Redesigning a minibinder against a Pseudomonas Abi-like protein

The starting design is an 88-residue minibinder that rests its second and third helices against an Abi-like protein from Pseudomonas, possibly just one domain of it. The site is mostly loops, bordered by helices. Every structure and every effect on binding described here is computed, not measured.

Target sequence: MSNAIAESVLESLFSKPRIARYAVNPRGAAASVAYLYNLQLAESIMPCLHILEVALRNAIDRQLKARYGRTDWWSIAPTLTPKEIEVISSAQRNIQMKRHAATPDRIVSELSFGFWVALFNLRHESELWKELRLAFPRCPKNKRKRTEISKALNMARDLRNRVAHHDALLWLQPDMQHGYQVCLEVIGWLDPQLKAWLRTVCRFPVLWGNWMNCPLPRSE

Starting design: DDDDDLDSEETRRLLREFRRRLRRLRREYRRRRRRSSSSSSDDDEDDLSFDDEDEIQFLLLREVVAAAKQRGYSANNTQRLWNDIFAQ

A model of the two together, with the target as the first chain:
Amino acid sequence: MSNAIAESVLESLFSKPRIARYAVNPRGAAASVAYLYNLQLAESIMPCLHILEVALRNAIDRQLKARYGRTDWWSIAPTLTPKEIEVISSAQRNIQMKRHAATPDRIVSELSFGFWVALFNLRHESELWKELRLAFPRCPKNKRKRTEISKALNMARDLRNRVAHHDALLWLQPDMQHGYQVCLEVIGWLDPQLKAWLRTVCRFPVLWGNWMNCPLPRSE
Amino acid sequence: DDDDDLDSEETRRLLREFRRRLRRLRREYRRRRRRSSSSSSDDDEDDLSFDDEDEIQFLLLREVVAAAKQRGYSANNTQRLWNDIFAQ
């Protein structure tokens, strides 16, 4: 009768150690119930993470094109780490393996969320922060600090990585509700209409509330 | 139900114990990573991967849930204890 997967099916999908990761939770929920909530919560936060990644990427690319006067701004500046250079080289090779010209727009689309987040690290502050802060036109002045924005973006990246790895997220600290709020706040700094729209379509808050009530002993 | 409101002194003691445990686990996992890092990567020496942090939190959560169950904590009080371990 419940929407939860049968225990026998769950046991056929996972080893005992992996099932144990769903059975141990602060709510005391059965493994099959926790697995269902984990699946639904991970699914429900994906639109938020996707919108943040695309909006951030496009906002950064726009600012750096303007600063350097080129669509391929990475070729002349900034000073990139060897890892960042390799990420760009890998993107170029991937596009060429698909038999496409490695145009700047294709390279930008190929670069991972982690690449864009890393541009806010301390090592890039002296060269990039003055321009990158302009990507957040709606960020209040008291929050528009490199350390605050980098902290928020790293939290979003970590959450995106956990979701992409299909990890058990239910006990995560900082929790998914905090991660969702941080993602929405950053999206609002980029474009408040995107934030408003996402709030109307994203089911994460309802599903998180359901998890935080499970299993809730009713008055008895 | 009446046991949901357990002695706050015991809860504070548990909180201190688990915070110490968390710090100890993080130190141990950082030590493991230092031996695998190249000399050119300062960022790797101090940072835990999300896989390491996930494992640390799972190990700690098992202990927290067991302790809470032994003391008759409700699900809400267990959740509160868990959240408080990570609060600044």

The binder's second helix runs from Phe50 and Asp54, beside the target's Arg162, to Phe58 and Leu61, which lie against the target's Val24. Its third helix meets the target's Pro26, Arg27, Trp171 and Gln173. In each round, a script makes several replacements in the best design so far, the incumbent.

F50Y, D54L and Q79L: keep or toss, binding-wise? Either, as predicted binding is about the same, so the starting design stays. Leu54 trades salt bridges with the target's Arg21 and Arg162 for nonpolar contact with its Leu169 and Trp171. Tyr50 shifts toward target Leu172, Leu79 keeps the old neighbours, and the binder's Glu55 loses its salt bridge. Gains and losses may simply cancel.

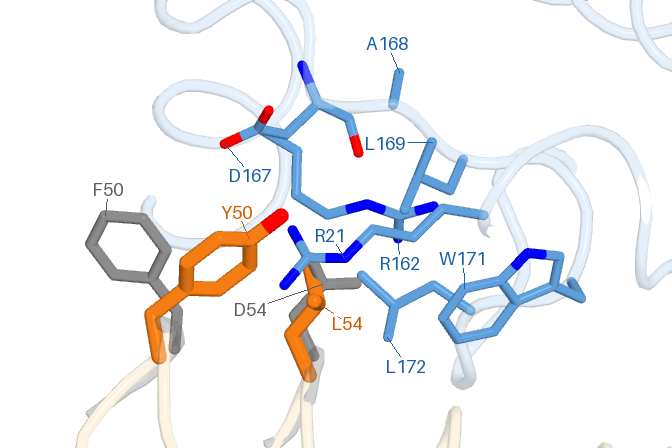
F50Y and D54L near target Arg21, Arg162, Leu169 and Trp171, with old side chains gray, new ones orange and target residues blue. In every panel, a dashed line is a polar contact in that particular model; some don't hold up in repeat predictions, and the text doesn't count them.

Which way does predicted binding move with Q57Y, W82E and F86S? Sharply downward, and the variant finds no reliable placement. In the incumbent, all three binder residues touch the target's Gln173, while Gln57 and Trp82 also hydrogen-bond to the target backbone. Removing two aromatic rings and disturbing both bonds probably takes away too much support.

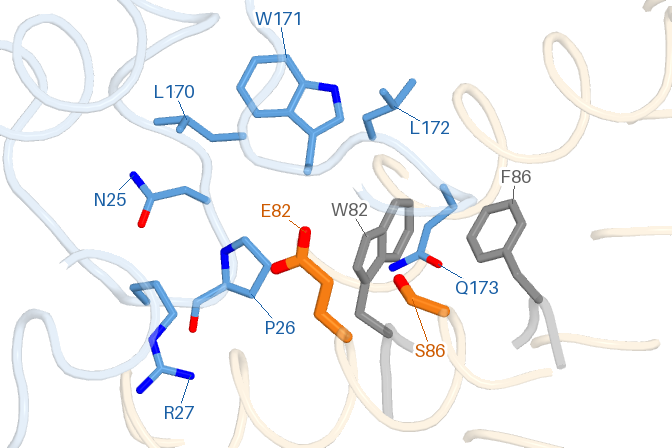
W82E and F86S, laid onto the earlier pose, near target Pro26, Trp171 and Gln173.

Are F50Y, D51A, K69R and R80K predicted to strengthen or weaken binding? To strengthen it, and this variant becomes the incumbent. Tyr50 hydrogen-bonds to the target's His165, which phenylalanine only leaned against, and Ala51 removes a negative charge near target Asp167. Binder Arg69 only grazes the target and Lys80 makes no lasting contact, but binder Asp44 gains a salt bridge to target Arg146. The new bonds and reduced repulsion plausibly help, though no replacement can be credited alone.

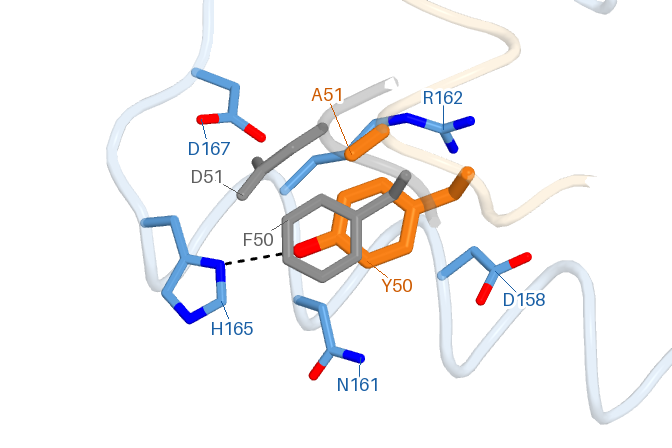
F50Y and D51A among target Asp158, Asn161, Arg162, His165 and Asp167.

Do D43I, E55D, L61I and W82M make the binder stick better? No, predicted binding is far worse, and the binder shifts position. Ile43 stays clear of the target and Asp55 keeps its salt bridge. However, Ile61 loses the target's Val24 and Pro26, and Met82 cannot supply tryptophan's hydrogen bond to the backbone of target Trp171. This patch seems to need particular shapes as well as nonpolar surface.

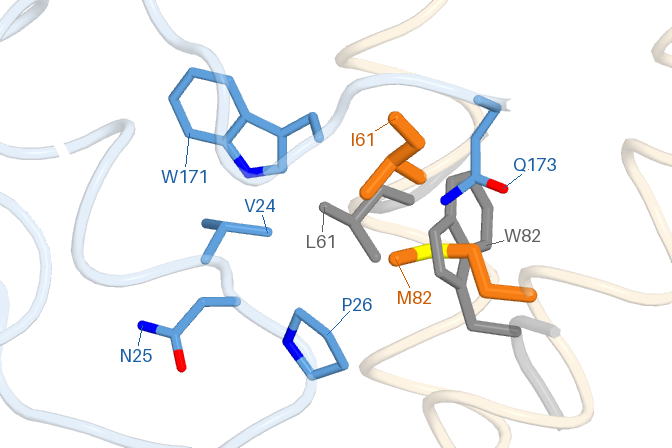
L61I and W82M beside target Val24, Pro26, Trp171 and Gln173.

How would E55D, F58M, A75I and F86H change engagement with the target? They weaken it greatly in the prediction, leaving no trustworthy pose. The incumbent's Phe58 spans the target's Arg21, Val24 and Trp171, and a flexible methionine may be a poor substitute for that flat ring. Crowding by Ile75 at target Arg27 is another possibility.

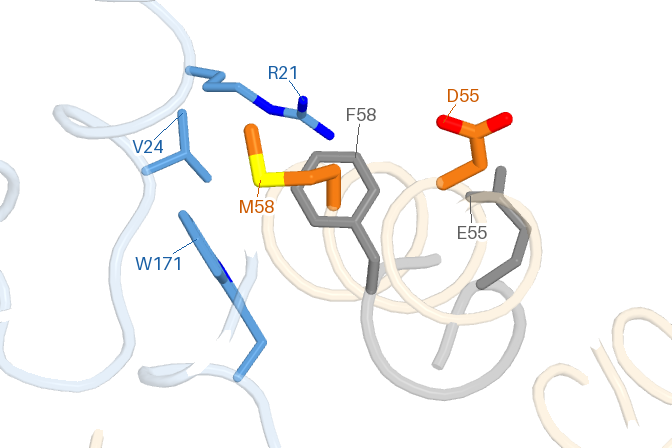
F58M and E55D near target Arg21, Val24 and Trp171.

Is the variant with Y50H, E55W and F86H a stronger binder than the incumbent? No, it is predicted to be weaker. His50 loses tyrosine's hydrogen bond and only brushes the target's Asp158 and Arg162. Trp55 gives up the salt bridge to target Arg21 for no lasting contact. His86 still meets target Gln173, so the losses on the binder's second helix, including Gln57's hydrogen bond, look the likelier cause.

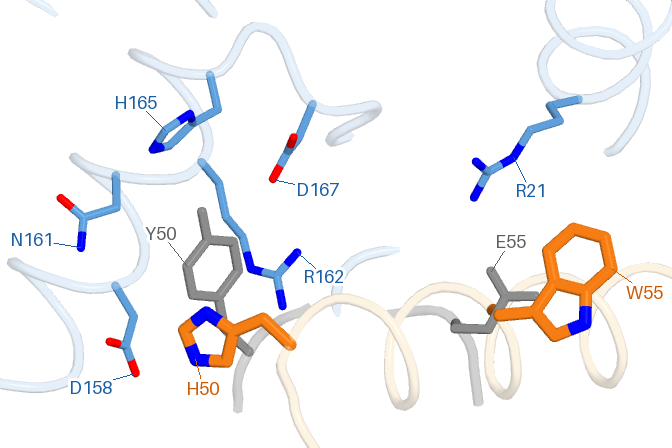
Y50H and E55W with target Arg21, Asp158, Arg162 and His165.

Keep or toss D44E, E55T, F58A and L61R? Toss: modelled binding falls steeply and no dependable pose emerges. In the incumbent, Phe58 and Leu61 cover the target's Val24 and Trp171. Alanine would leave a gap there and arginine would bring charge onto a nonpolar surface, while Thr55 cannot form a salt bridge.

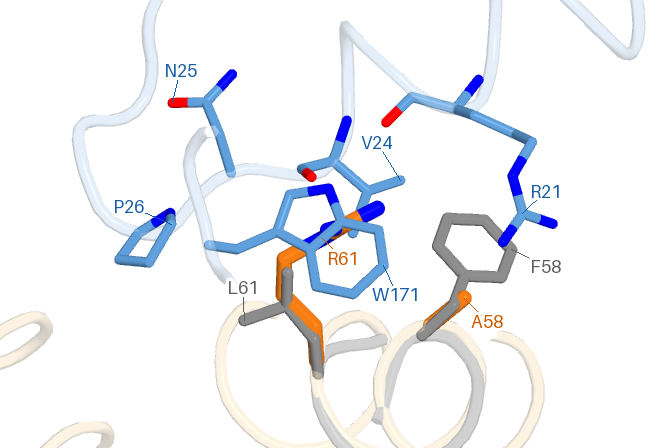
L61R and F58A, laid onto the earlier pose, near target Val24, Pro26 and Trp171.

In which direction do E45D, D54N, F58Q and A75G send predicted binding? Downward. Gln58 only skims the target's Arg21, giving up Val24 and Trp171, and Gly75 retreats from target Arg27. Asn54 holds target Arg162 by a hydrogen bond in place of a salt bridge, and binder positions 45 and 55 lose their salt bridges too. The interface appears thinner in both packing and charge pairing.

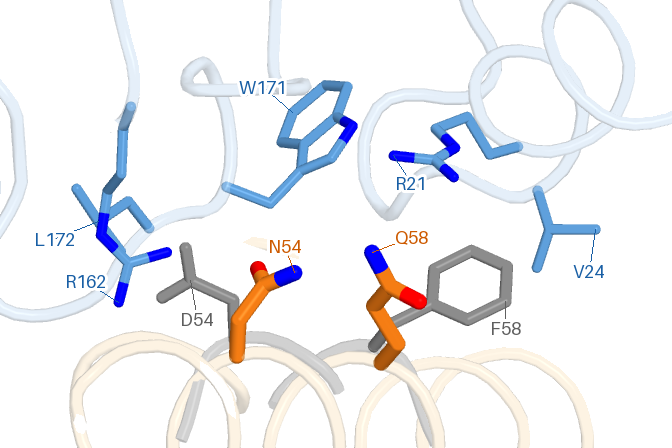
D54N and F58Q near target Arg21, Val24, Arg162 and Trp171.

Should we expect D42L, N76L and F86Y to strengthen or weaken binding? The prediction is that they weaken it. Leu42, on a binder loop, finds a new patch around the target's Val87, and Tyr86 stays on target Gln173. But Leu76 cannot make asparagine's hydrogen bond to target Arg27, and binder Asp44 loses its salt bridge as Asp43 gains one. The extra loop contact apparently fails to compensate.

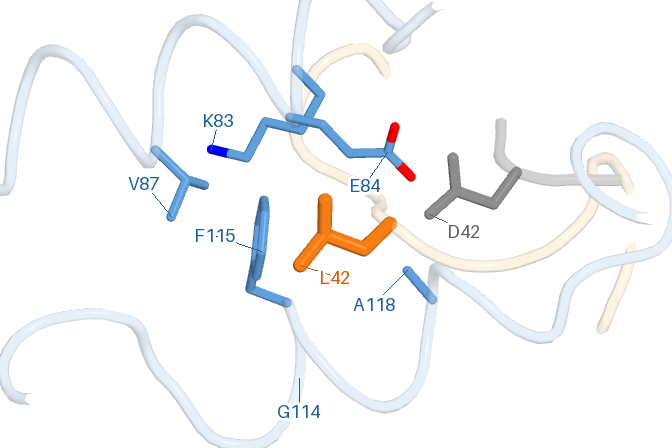
D42L, with the old binder laid onto the new pose, near target Lys83, Glu84, Val87 and Gly114.

Would F58N, Q79N and N83A give the binder a better grip? No, its predicted grip worsens. Asn58 keeps only a faint touch on the target's Arg21, and binder Glu55 loses its salt bridge there. The shorter Asn79 leaves target Pro26 and Met212 for Arg27, while Ala83 cannot hydrogen-bond to target Gln173. Smaller side chains seem to fall short on both helices.

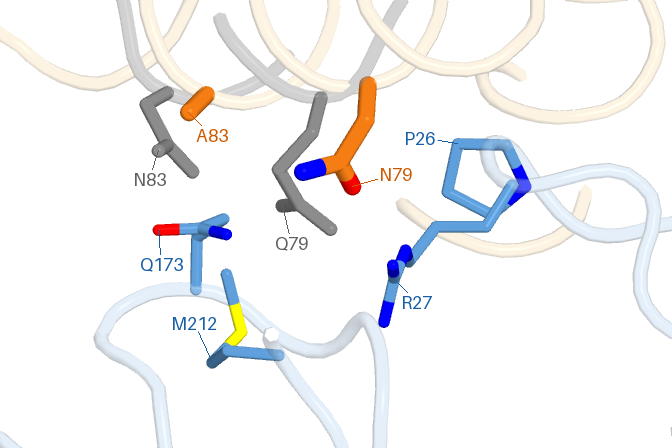
Q79N and N83A with target Pro26, Arg27, Gln173 and Met212.

What do D3S, S38E and D54M do to engagement? They strengthen it in the model, and the variant takes over as incumbent. Neither position 3 nor 38 holds the target, before or after. Met54 gives up the salt bridge to target Arg162 but no longer repels Asp167, and settles against that residue, Ala168 and Leu172, with binder Tyr50 moving alongside. Methionine is the likeliest contributor. Leucine and asparagine here brought no gain in their own combinations, so removing the charge may not be enough without the right fit.

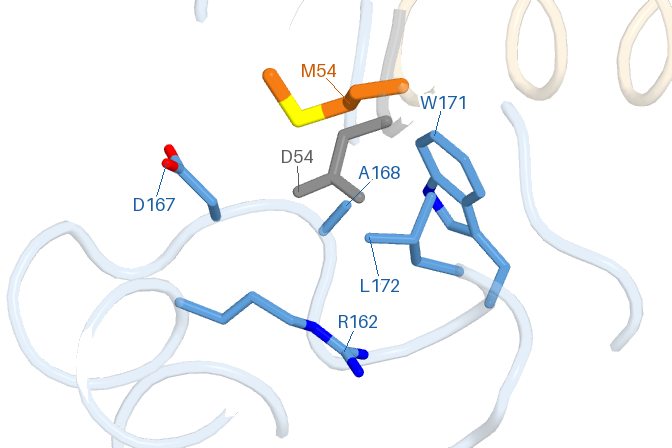
D54M among target Arg162, Asp167, Ala168 and Leu172.

Does the V65L, A75M, N76M and F86L variant bind more strongly than the new incumbent? No, it is predicted to bind far more weakly, with no credible placement. The incumbent's Ala75 and Asn76 meet the target's Arg27. Two methionines would add bulk there and remove a hydrogen bond, while Leu86 takes the ring away from target Gln173. Any of these could contribute.

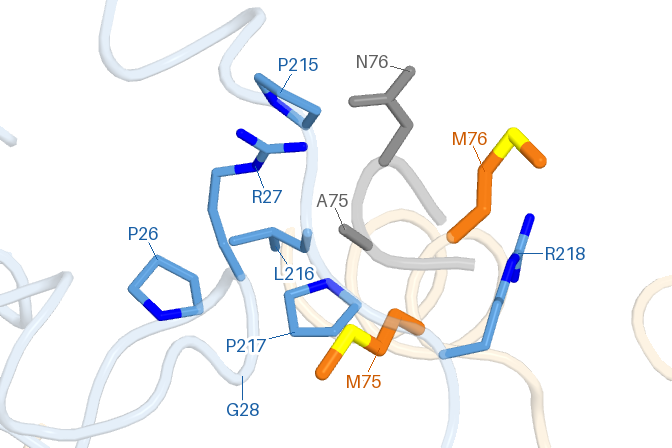
A75M and N76M near target Pro26, Arg27 and Leu216.

Y50K, F58G, T78L and F86T: worth keeping? No, computed binding worsens and the pose moves. Lys50 forms a salt bridge with the target's Asp158 but abandons Arg162, Asp167 and Leu172. Gly58 has no side chain to cover target Val24, and binder Glu55 loses its salt bridge. Leu78 and Thr86 keep their partners, so the missing rings at 50 and 58 are the main suspects.

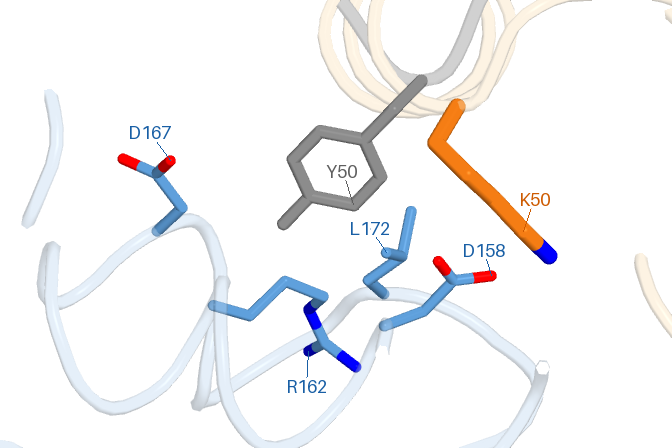
Y50K with target Asp158, Arg162, Asp167 and Leu172.

Does predicted binding go up or down with S40R, D42L, R62W and Q79F? Far down. Arg40 and Leu42 stay off the target, Trp62 remains on target Val24, and Phe79 adds target Trp211 to glutamine's contacts. Binder Glu55 loses its salt bridge, and Tyr50 and Met54 each lose a neighbour, but the contacts do not explain so large a drop.

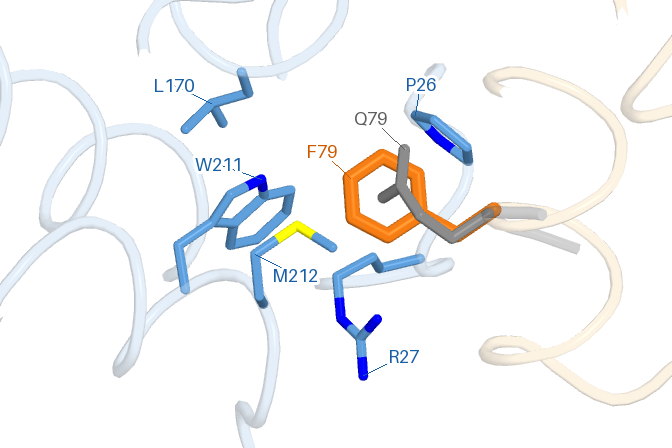
Q79F beside target Pro26, Arg27, Trp211 and Met212.

Are D44P, Q57N, A75M and T78S expected to tighten or loosen binding? To loosen it greatly. Met75 reaches the target's Ala29, Leu216 and Arg218, Ser78 hydrogen-bonds to the backbone of target Pro26, and Pro44 stays clear. However, the shorter Asn57 loses the backbone hydrogen bond to target Gln173 and scarcely reaches that loop, and binder Glu55's salt bridge goes. Gains at the rim seem unable to offset these losses.

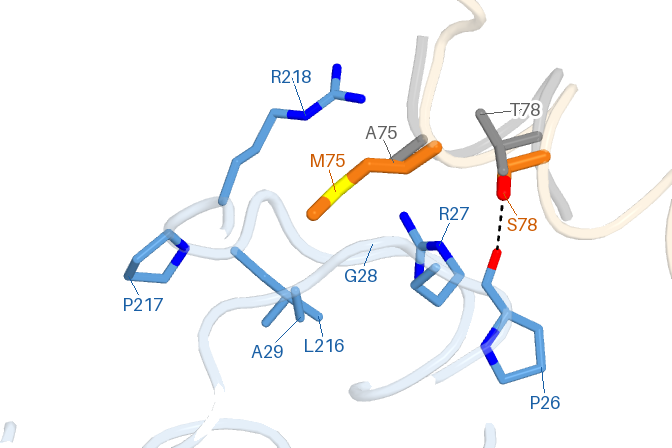
A75M and T78S near target Pro26, Arg27, Ala29, Leu216 and Arg218.

Can Q57T, A75V and F86T make the binder hold on better? No, predicted binding is much worse, and no convincing pose is found. The incumbent's Gln57 lies along the target's Trp171, Leu172 and Gln173. Threonine is probably too short to do the same, although the changes at 75 and 86 may share responsibility.

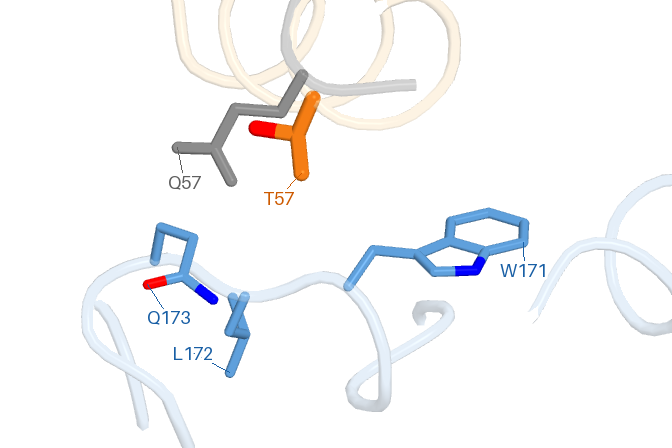
Q57T beside target Trp171, Leu172 and Gln173.

The best design overall comes from round eleven, carrying F50Y, D51A, K69R and R80K from round three plus D3S, S38E and D54M. It has a confidently modelled interface and is predicted to bind far better than the start.

Final design: DDSDDLDSEETRRLLREFRRRLRRLRREYRRRRRRSSESSSDDDEDDLSYADEMEIQFLLLREVVAAARQRGYSANNTQKLWNDIFAQ

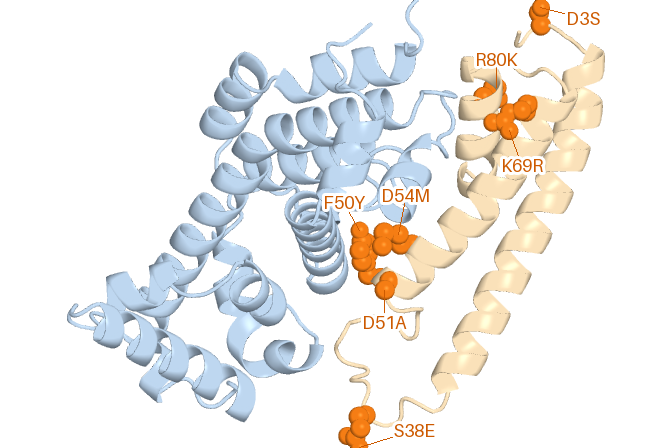
The final complex, with the target pale blue, the binder pale orange and side chains that differ from the start as orange spheres.

Because replacements came in groups, what this target wants has to be inferred. The predictions favor Phe58 and Leu61 on the binder, covering the target's Val24, Pro26 and Trp171, with Trp82 adding a broad ring and a backbone hydrogen bond. They favor a full-length Gln57 reaching the backbone of target Gln173, supported by binder Asn83 and Phe86. Every variant that replaced position 57, 58, 61 or 82 fared worse.

Around the target's Asp167, the predictions favor uncharged binder side chains: tyrosine at 50, alanine at 51 and methionine at 54. The target's arginines suit polar partners, with binder Glu55 pairing with Arg21 and Asn76 with Arg27, beside a small Ala75. Avoid shrinking the central side chains, putting charge on the nonpolar patch, or trading established hydrogen bonds for extra bulk at the edges.